# A nanobody against a nuclear transport factor 2 family protein

## The starting design

The starting design was a 114-residue nanobody (VHH) set against a nuclear transport factor 2 family protein from Comamonadaceae.

Target: MNLEEQLRAERECTRLCNDFAWSVDQCDYDAFVRLFADDGVFERGGQASEGSAAIRSFLDGRPQGRVTRHLCANIRIDMTSAETAVGTCSALMFQAPAESSATPSQPLPVSTPVVVDYVDDYVLTHVGWKFKKRRTMLVFQP

Starting nanobody: QVQLVESGGGLVQVGGSLRLSCVVSGSISSSHSFGWYRQAPGKRREMVADIGGSGSANYAGSVKGRFTISRDNAKKTSYLQMNNVKPEDTGVYYCRLQGGRNYWGQGTQVTVSS

Folding the sequences together gives this model.
């Protein structure tokens, strides 16, 4: 793997981390699911969602009206081959439940954030880099 | 920009029926959820019903069995069917769309008269 290919792969895997946070916070679940390989796995709280349909079902179960922001930091990507990588990403997650939804002109009340670490496997597919597996590790909670 | 317009409010007699509509202009995902809320004079805005992208619906206990929320993604529209209305259903009804933040319409008045 030459340096240009390595830098592009690292950039694309970093983008997957940010797009994961953005798409879930925007409730753009089609975009979220496309970040994973067809057989990709999203694991949270000891529960695994395996494949696109299971990941979509998990997203559809999210509380309606809840507003979230996942702020990504400390993204590390390590190439393991020309077509595979591993990484870690930390996130602060703020939320407001549906009952606290205010008028559009008012900001929502701030919550004490949840802090997670993601432990990730990446794979190069015919349509680009994708999550092969993303595991969520709870670090701090209110 | 995302804008919501509610319609279908008006005067309805106790025990009657009314159908509210909420039309969204702008970009929307099929995974965005709709909600209907209402506010009576001097009261807080309260949830009446909501519906997610999968079509799963939730209702406040005071309207369960009488109201039905639905959505038509092709028309970017949510409906609230209000049956067997009661005086306590009087208020301004607001549509909510969740798509990263909550968007609200300007509301439509429903008045239940005896």
């Amino acid at each position: 793997m030459n340096l240009e290919e390595q830098l592009r792969a690292e950039r694309e895997c970093t983008r997957l981390c940010n797009d994961f946070a953005w798409s879930v916070d925007q409730c753009d679940y089609d975009a979220f699911v496309r970040l994973f390989a067809d057989d990709g796995v999203f694991e949270r709280g000891g529960q695994a969602s395996e494949g696109s349909a299971a990941i979509r079902s998990f997203l559809d179960g999210r509380p309606q009206g809840r507003v979230t922001r996942h702020l990504c930091a400390n993204i590390r990507i390590d190439m393991t081959s020309a077509e595979t990588a591993v990484g870690t990403c930390s996130a602060l997650m703020f939320q407001a439940p549906a009952e606290s939804s205010a008028t559009p002109s008012q900001p929502l009340p701030v919550s004490t954030p949840v802090v997670v670490d993601y432990v990730d496997d990446y794979v190069l597919t015919h349509v680009g880099w994708k999550f092969k597996k993303r595991r969520t590790m709870l670090v701090f909670q209110p | 920009q995302v804008q919501l317009v509610e319609s279908g409010g008006g005067l309805v007699q106790v025990g009657g029926s009314l159908r509210l509509s909420c039309v969204v202009s702008g970009s929307i995902s099929s995974s965005h959820s709709f909600g209907w809320y209402r506010q009576a004079p001097g009261k807080r805005r309260e949830m009446v019903a909501d519906i997610g992208g999968s079509g799963s619906a939730n209702y406040a206990g005071s309207v369960k069995g009488r109201f039905t929320i639905s959505r038509d993604n092709a028309k970017k529209t949510s409906y609230l069917q209000m049956n067997n209305v009661k005086p306590e259903d009087t208020g301004v009804y607001y549509c909510r769309l969740q798509g990263g933040r909550n968007y609200w319409g300007q509301g439509t008045q429903v008045t239940v008269s005896s």

Every structure here was predicted, and every binding outcome was computed from those predicted interfaces rather than measured. Residues are numbered sequentially along each chain, not by an antibody convention.

The binder's CDR1 lay along target Gln26 to Tyr29, and CDR2 met target Gln64. CDR3 hydrogen-bonded to target Gly65, Arg66, Arg69 and Ser101, while framework Trp104 rested on target Ala102 and Pro104. Each round mutated the best design so far, called the parent.

## Around target Tyr29 and the Gln64 loop

Round 1 made S31F in CDR1, where Ser31 had leaned on target Tyr29 and hydrogen-bonded to the backbone of Cys27 and Tyr29. The binder with S31F was predicted to underperform the parent by far. It could not be placed reliably on the target. Phenylalanine has no hydroxyl, and its ring probably needed more room than this spot offered.

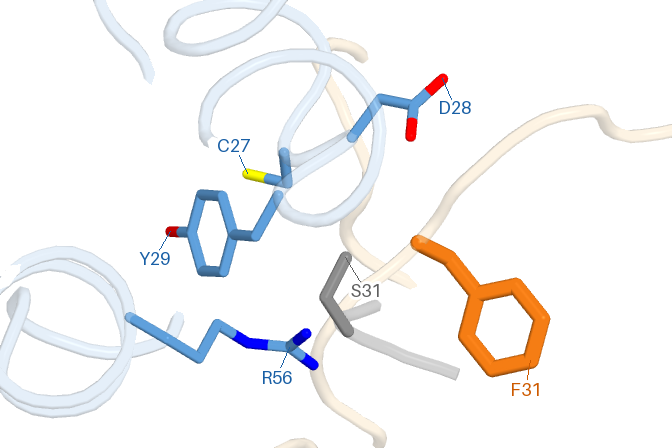
S31F laid onto the parent's pose near target Cys27, Tyr29 and Arg56, with the old side chain gray, the new one orange and target residues blue. Each close-up shows one of several predicted models, with close polar atoms joined by dashes; the discussion ignores those that don't recur across predictions.

Round 2 made S33Y, replacing a CDR1 serine that sat against target Gln64. Taken on its own, S33Y appeared to disfavor predicted binding strongly. No dependable complex emerged, perhaps because a large ring so close to Gln64 kept the surrounding loops from seating.

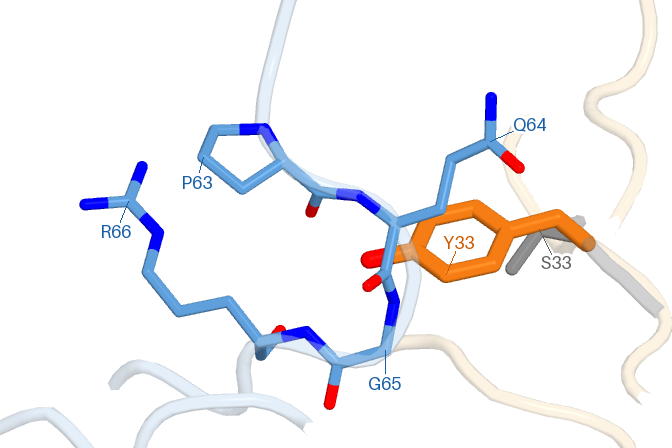
S33Y laid onto the parent's pose beside target Pro63 to Arg66.

Round 3 combined I51Y+G100N. Both old residues had hydrogen-bonded through their backbones, Ile51 of CDR2 to target Gln64 and Gly100 of CDR3 to target Arg69. In this variant, predicted recognition of the target was far poorer than in the parent. Its position was uncertain. Either new side chain might have distorted its loop, and the pairing left the blame unassigned.

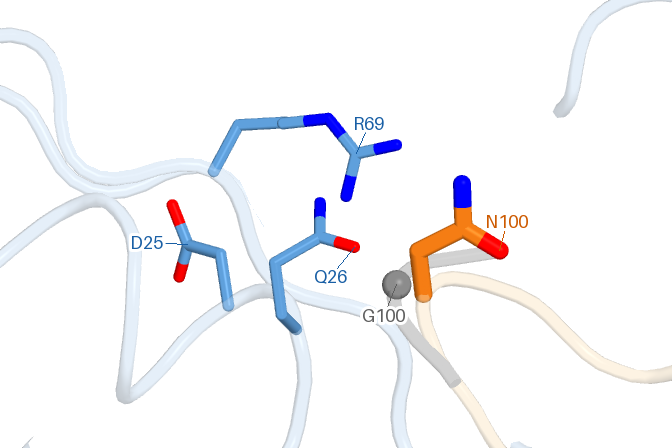
G100N near target Asp25, Gln26 and Arg69.

Round 4 made D50Y in CDR2, where Asp50 had pressed against target Gln64. As for D50Y, the binder ended up binding much worse in the prediction. It found no well-defined placement, and as at position 33, an aromatic ring may have crowded the glutamine.

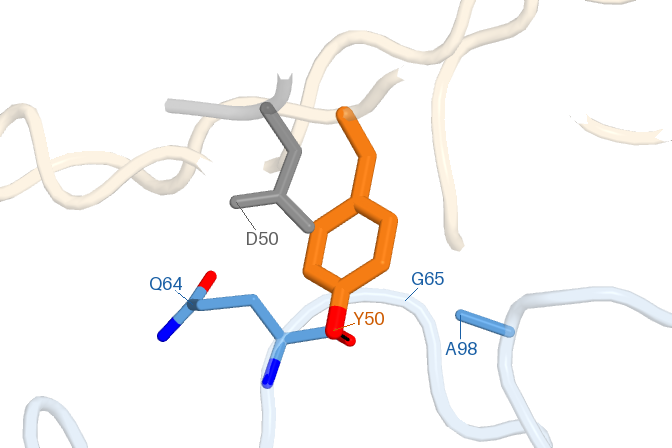
D50Y beside target Gln64, Gly65 and Ala98.

Round 5 paired I51T+N102G. Ile51 had supplied its backbone bond to target Gln64, and Asn102 of CDR3 had hydrogen-bonded to target Ser101 and the Gly65 backbone. Applied to this binder, the pair yielded a far looser predicted binder, with no trustworthy pose. Glycine removes a side chain and adds flexibility, while threonine may have supported CDR2 less well than isoleucine. Neither effect was isolated.

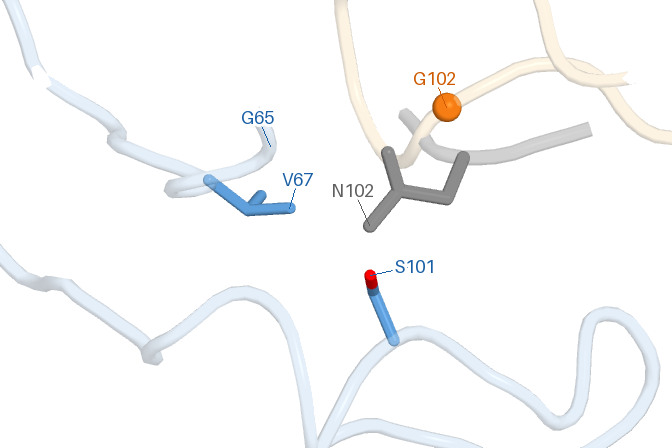
N102G near target Gly65, Val67 and Ser101.

Round 6 made S31N, at the serine that bonded to the backbone of target Cys27 and Tyr29. The binder with S31N was predicted to fall far short of the parent. Again the model could not settle on a complex. Asparagine can hydrogen-bond, yet it fared like phenylalanine, suggesting that polarity was not enough and that serine's small size mattered.

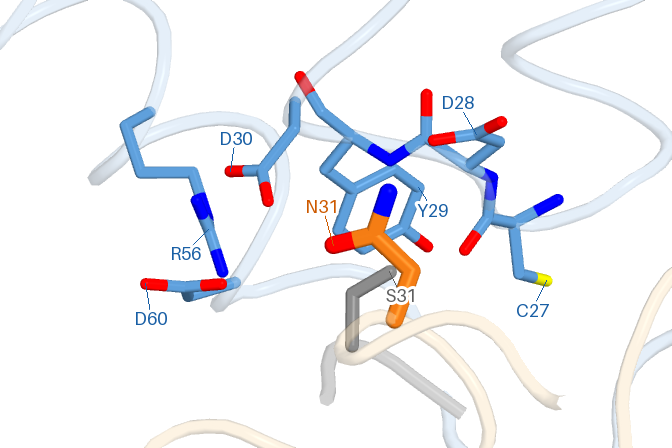
S31N laid onto the parent's pose near target Cys27 to Asp30, Arg56 and Asp60.

Round 7 made D50T, at the aspartate that lay against target Gln64 without bonding to it. Taken on its own, D50T appeared to favor predicted binding, and the variant became the parent. Thr50 kept the contact and added a hydrogen bond to Gln64. Unlike tyrosine, threonine offers a hydroxyl on a compact side chain, and it probably also spared the cost of partly burying a charge.

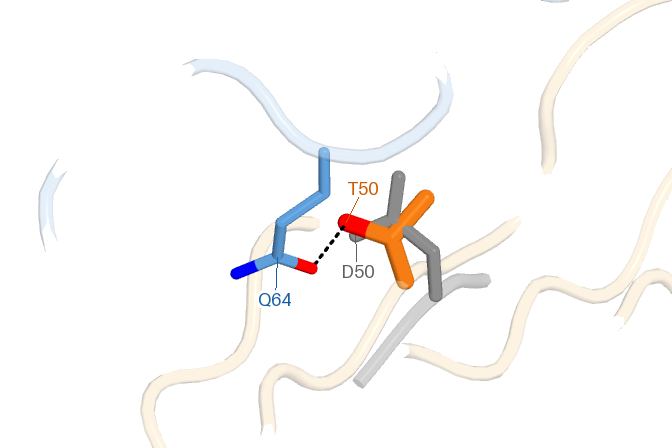
D50T beside target Gln64.

## The flanks of CDR3 and CDR1

Round 8 made N102I. In the new parent, Asn102 hydrogen-bonded to the backbone of target Gly65. In the N102I variant, predicted recognition was poorer than in the parent. Ile102 touched target Val67, and binder Tyr37, Arg45 and Arg96 gained contacts with target Ala102, Pro104 and Ser101, respectively. However, the Gly65 bond vanished, binder Ser33 and Ile51 let go of Gln64, and Gln98 left Cys27. The added contacts apparently did not repay these losses.

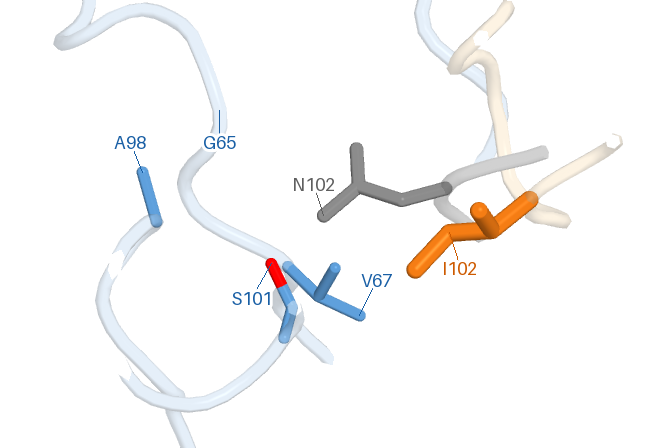
N102I among target Gly65, Val67, Ala98 and Ser101.

Round 9 made S30R, at a CDR1 serine with no lasting target contact. As for S30R, the binder ended up with weaker predicted binding. Arg30 formed a salt bridge with target Asp30 but also came close to target Arg56. Repulsion between the arginines may have outweighed the attraction, a reminder to examine all the charges around a prospective partner.

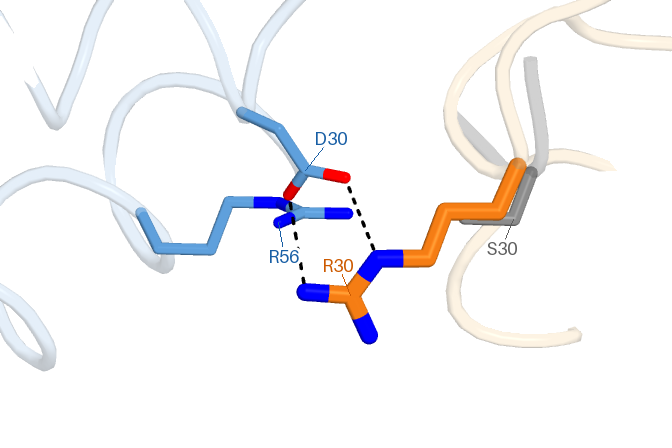
S30R near target Asp30 and Arg56.

Round 10 made H32K, where His32 had rested on target Cys27 and bonded to the Gln26 backbone. H32K, applied to this binder, yielded a looser predicted binder. Lys32 kept both interactions, but things shifted elsewhere. Binder Ser29 reached target Asp28, Tyr37 bonded to the Ala98 backbone and Asn58 bonded to Gln64, while Ser33, Ile51 and Gly52 all lost Gln64. The histidine ring may therefore have helped position the neighboring residues.

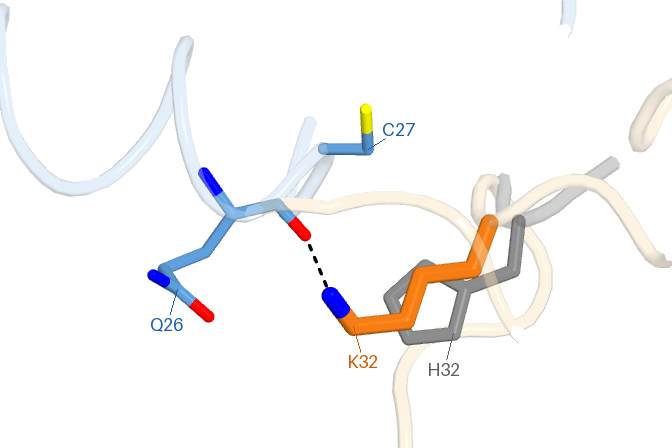
H32K beside target Gln26 and Cys27.

## CDR3 near target Arg69 and Val67

Round 11 made G100Q, at the glycine whose backbone bonded to target Arg69. The binder with G100Q was predicted to underperform the parent by a wide margin. It took up a different pose, in which Gln100 only grazed Arg69. Glycine allows backbone angles that other residues resist, and this loop may have needed them.

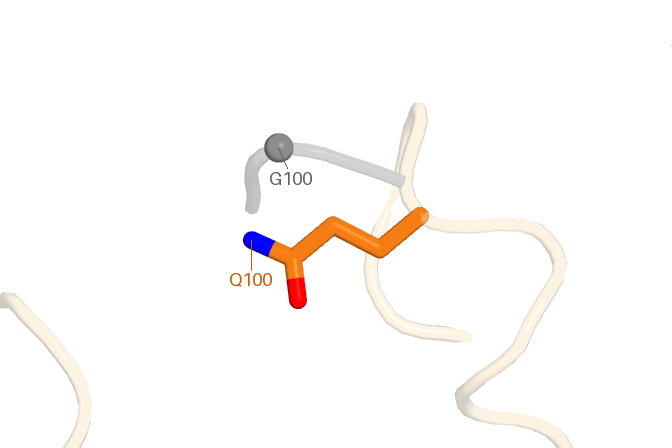
G100Q with the parent laid onto the variant's pose, where no target residue lies close enough to be drawn.

Round 12 made G100P, at the same backbone link to target Arg69. Taken on its own, G100P appeared to disfavor predicted binding heavily. No convincing pose was found. Proline restricts the backbone and lacks an amide hydrogen. Together with the glutamine result, and consistent with round 3, this suggested a need for glycine's flexibility or small size.

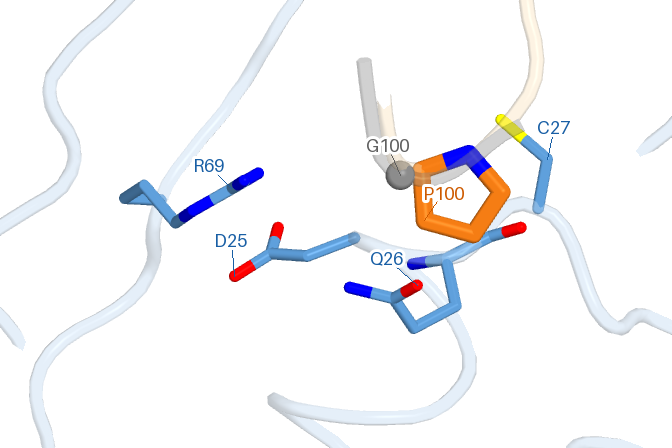
G100P laid onto the parent's pose near target Asp25 to Cys27 and Arg69.

Round 13 combined R101Y+N102Y. Binder Arg101 had only brushed target Val67 and Pro104, while Asn102 bonded to the Gly65 backbone. In this variant, predicted recognition was improved over the parent, and both mutations were carried forward.

Tyr102 kept the Gly65 bond, nestled against target Gly65, Val67, Ser101 and Leu108, and bonded through its backbone to Gln106. Tyr101 merely skimmed target Gln26 and Arg69. Binder Tyr37, Arg45 and Asn58 gained contacts with target Ala102, Pro104 and Gln64, respectively, while Ser31 and Gln98 lost Cys27. Tyrosine at 102 plausibly combined the polar role of asparagine with the nonpolar contact of isoleucine. Neither mutation was tested alone, however, so removing Arg101 might also have helped.

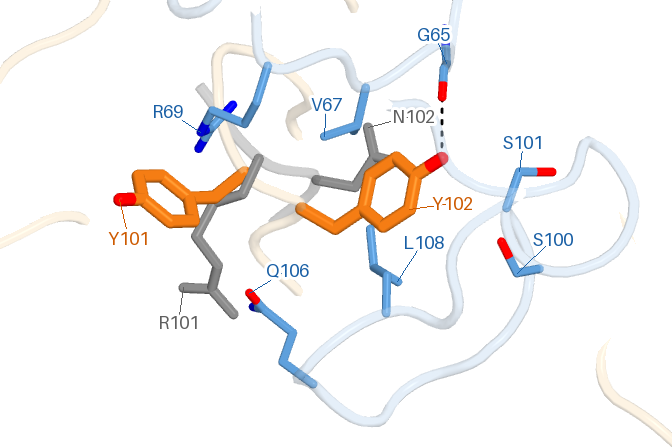
R101Y+N102Y among target Gly65, Val67, Arg69, Ser101, Gln106 and Leu108.

## The Gln64 loop and the rim of CDR1

Round 14 paired N58S+Q98E on the parent carrying D50T+R101Y+N102Y. Asn58 of CDR2 had bonded to target Gln64. Gln98 of CDR3 had lain against target Gly65 and Val67, bonding to the Gly65 and Arg66 backbone. As for N58S+Q98E, the binder ended up far worse in predicted binding, with no reliable placement. Serine might have been too short to reach Gln64, and charged glutamate cannot donate hydrogen bonds as glutamine does. Either could have been responsible.

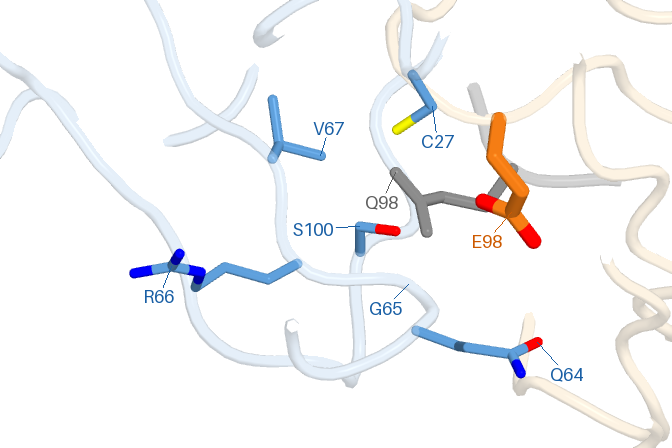
Q98E near target Cys27, Gln64 to Val67 and Ser100.

Round 15 made G52S, at a CDR2 glycine whose backbone bonded to target Gln64. G52S, applied to this binder, yielded a looser predicted binder than the parent. Ser52 kept that bond and added side-chain contact, but binder Asn58 lost its bond to Gln64. Even a small addition may have nudged the glutamine away from another partner.

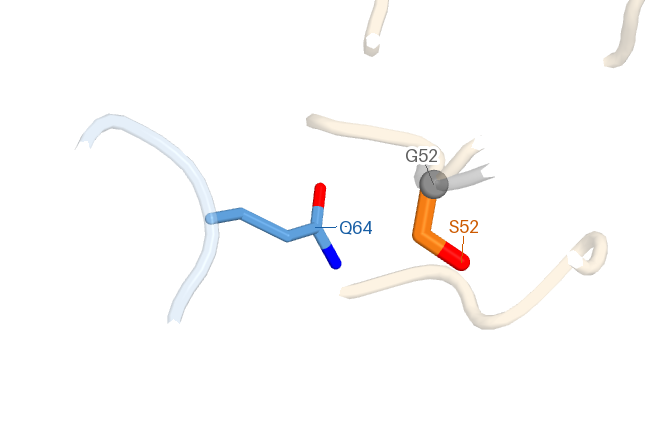
G52S beside target Gln64.

Round 16 combined S29Y+N58V. Ser29 of CDR1 had made only glancing contact with target Cys27 and Asp28, while Asn58 bonded to Gln64. The binder with S29Y+N58V was predicted to trail the parent badly. Tyr29 lay against target Asp28, but Val58 scarcely reached Gln64. Binder Ser31 regained its Cys27 bond and Tyr101 met Gln26, whereas His32, Ser33 and Tyr37 lost Cys27, Gln64 and Ala102, respectively. Valine's inability to replace the asparagine's bond was a plausible cause, though the tyrosine could also have shifted CDR1.

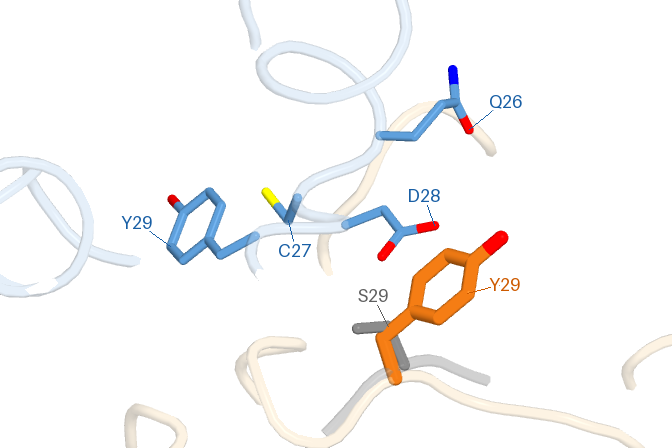
S29Y near target Gln26 to Tyr29.

## The complex as a whole

The best design was that of round 13, carrying D50T+R101Y+N102Y. It was predicted to bind far better than the start, with a confidently modelled interface.

Final nanobody: QVQLVESGGGLVQVGGSLRLSCVVSGSISSSHSFGWYRQAPGKRREMVATIGGSGSANYAGSVKGRFTISRDNAKKTSYLQMNNVKPEDTGVYYCRLQGGYYYWGQGTQVTVSS

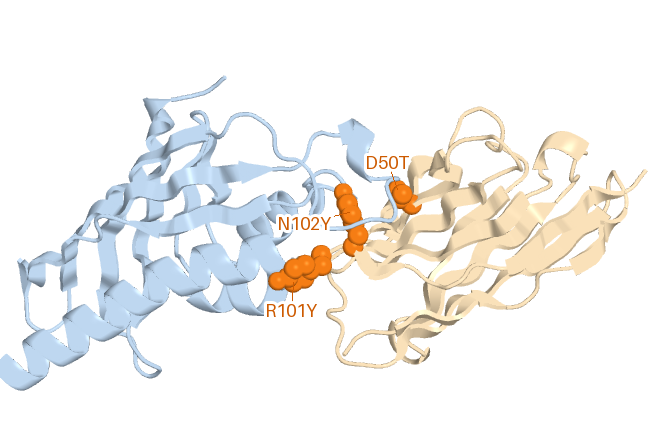
The whole final complex, with the target pale blue, the binder pale orange and the side chains of D50T+R101Y+N102Y as orange spheres.

## What this target wants from a binder

The predictions favored a close, polar enclosure of target Gln64. That meant a compact hydroxyl side chain at binder position 50, small residues at 33 and 52, and an amide at 58, with further bonds from the backbones of Ile51, Gly52 and Ser56. Positions 51 and 58 were mutated only in pairs, so their preferences remained less certain.

In CDR1, the models favored Ser31 against target Tyr29 and His32 against Gln26 and Cys27. In CDR3, the favored arrangement had Gln98 bonding to the target's Gly65 and Arg66 backbone, glycine at 100 facing Arg69, and tyrosines at 101 and 102, the latter covering Val67 and Leu108 while keeping the Gly65 bond. Binder Tyr37, Arg45, Arg96 and Trp104 held the target stretch from Ser101 to Pro104.

The predictions disfavored aromatic bulk at 31, 33 and 50, even modest enlargement at 31 and 52, replacement of Gly100, and a positive charge at 30 near target Arg56. Above all, they argued against new contacts bought by loosening the hold on Gln64.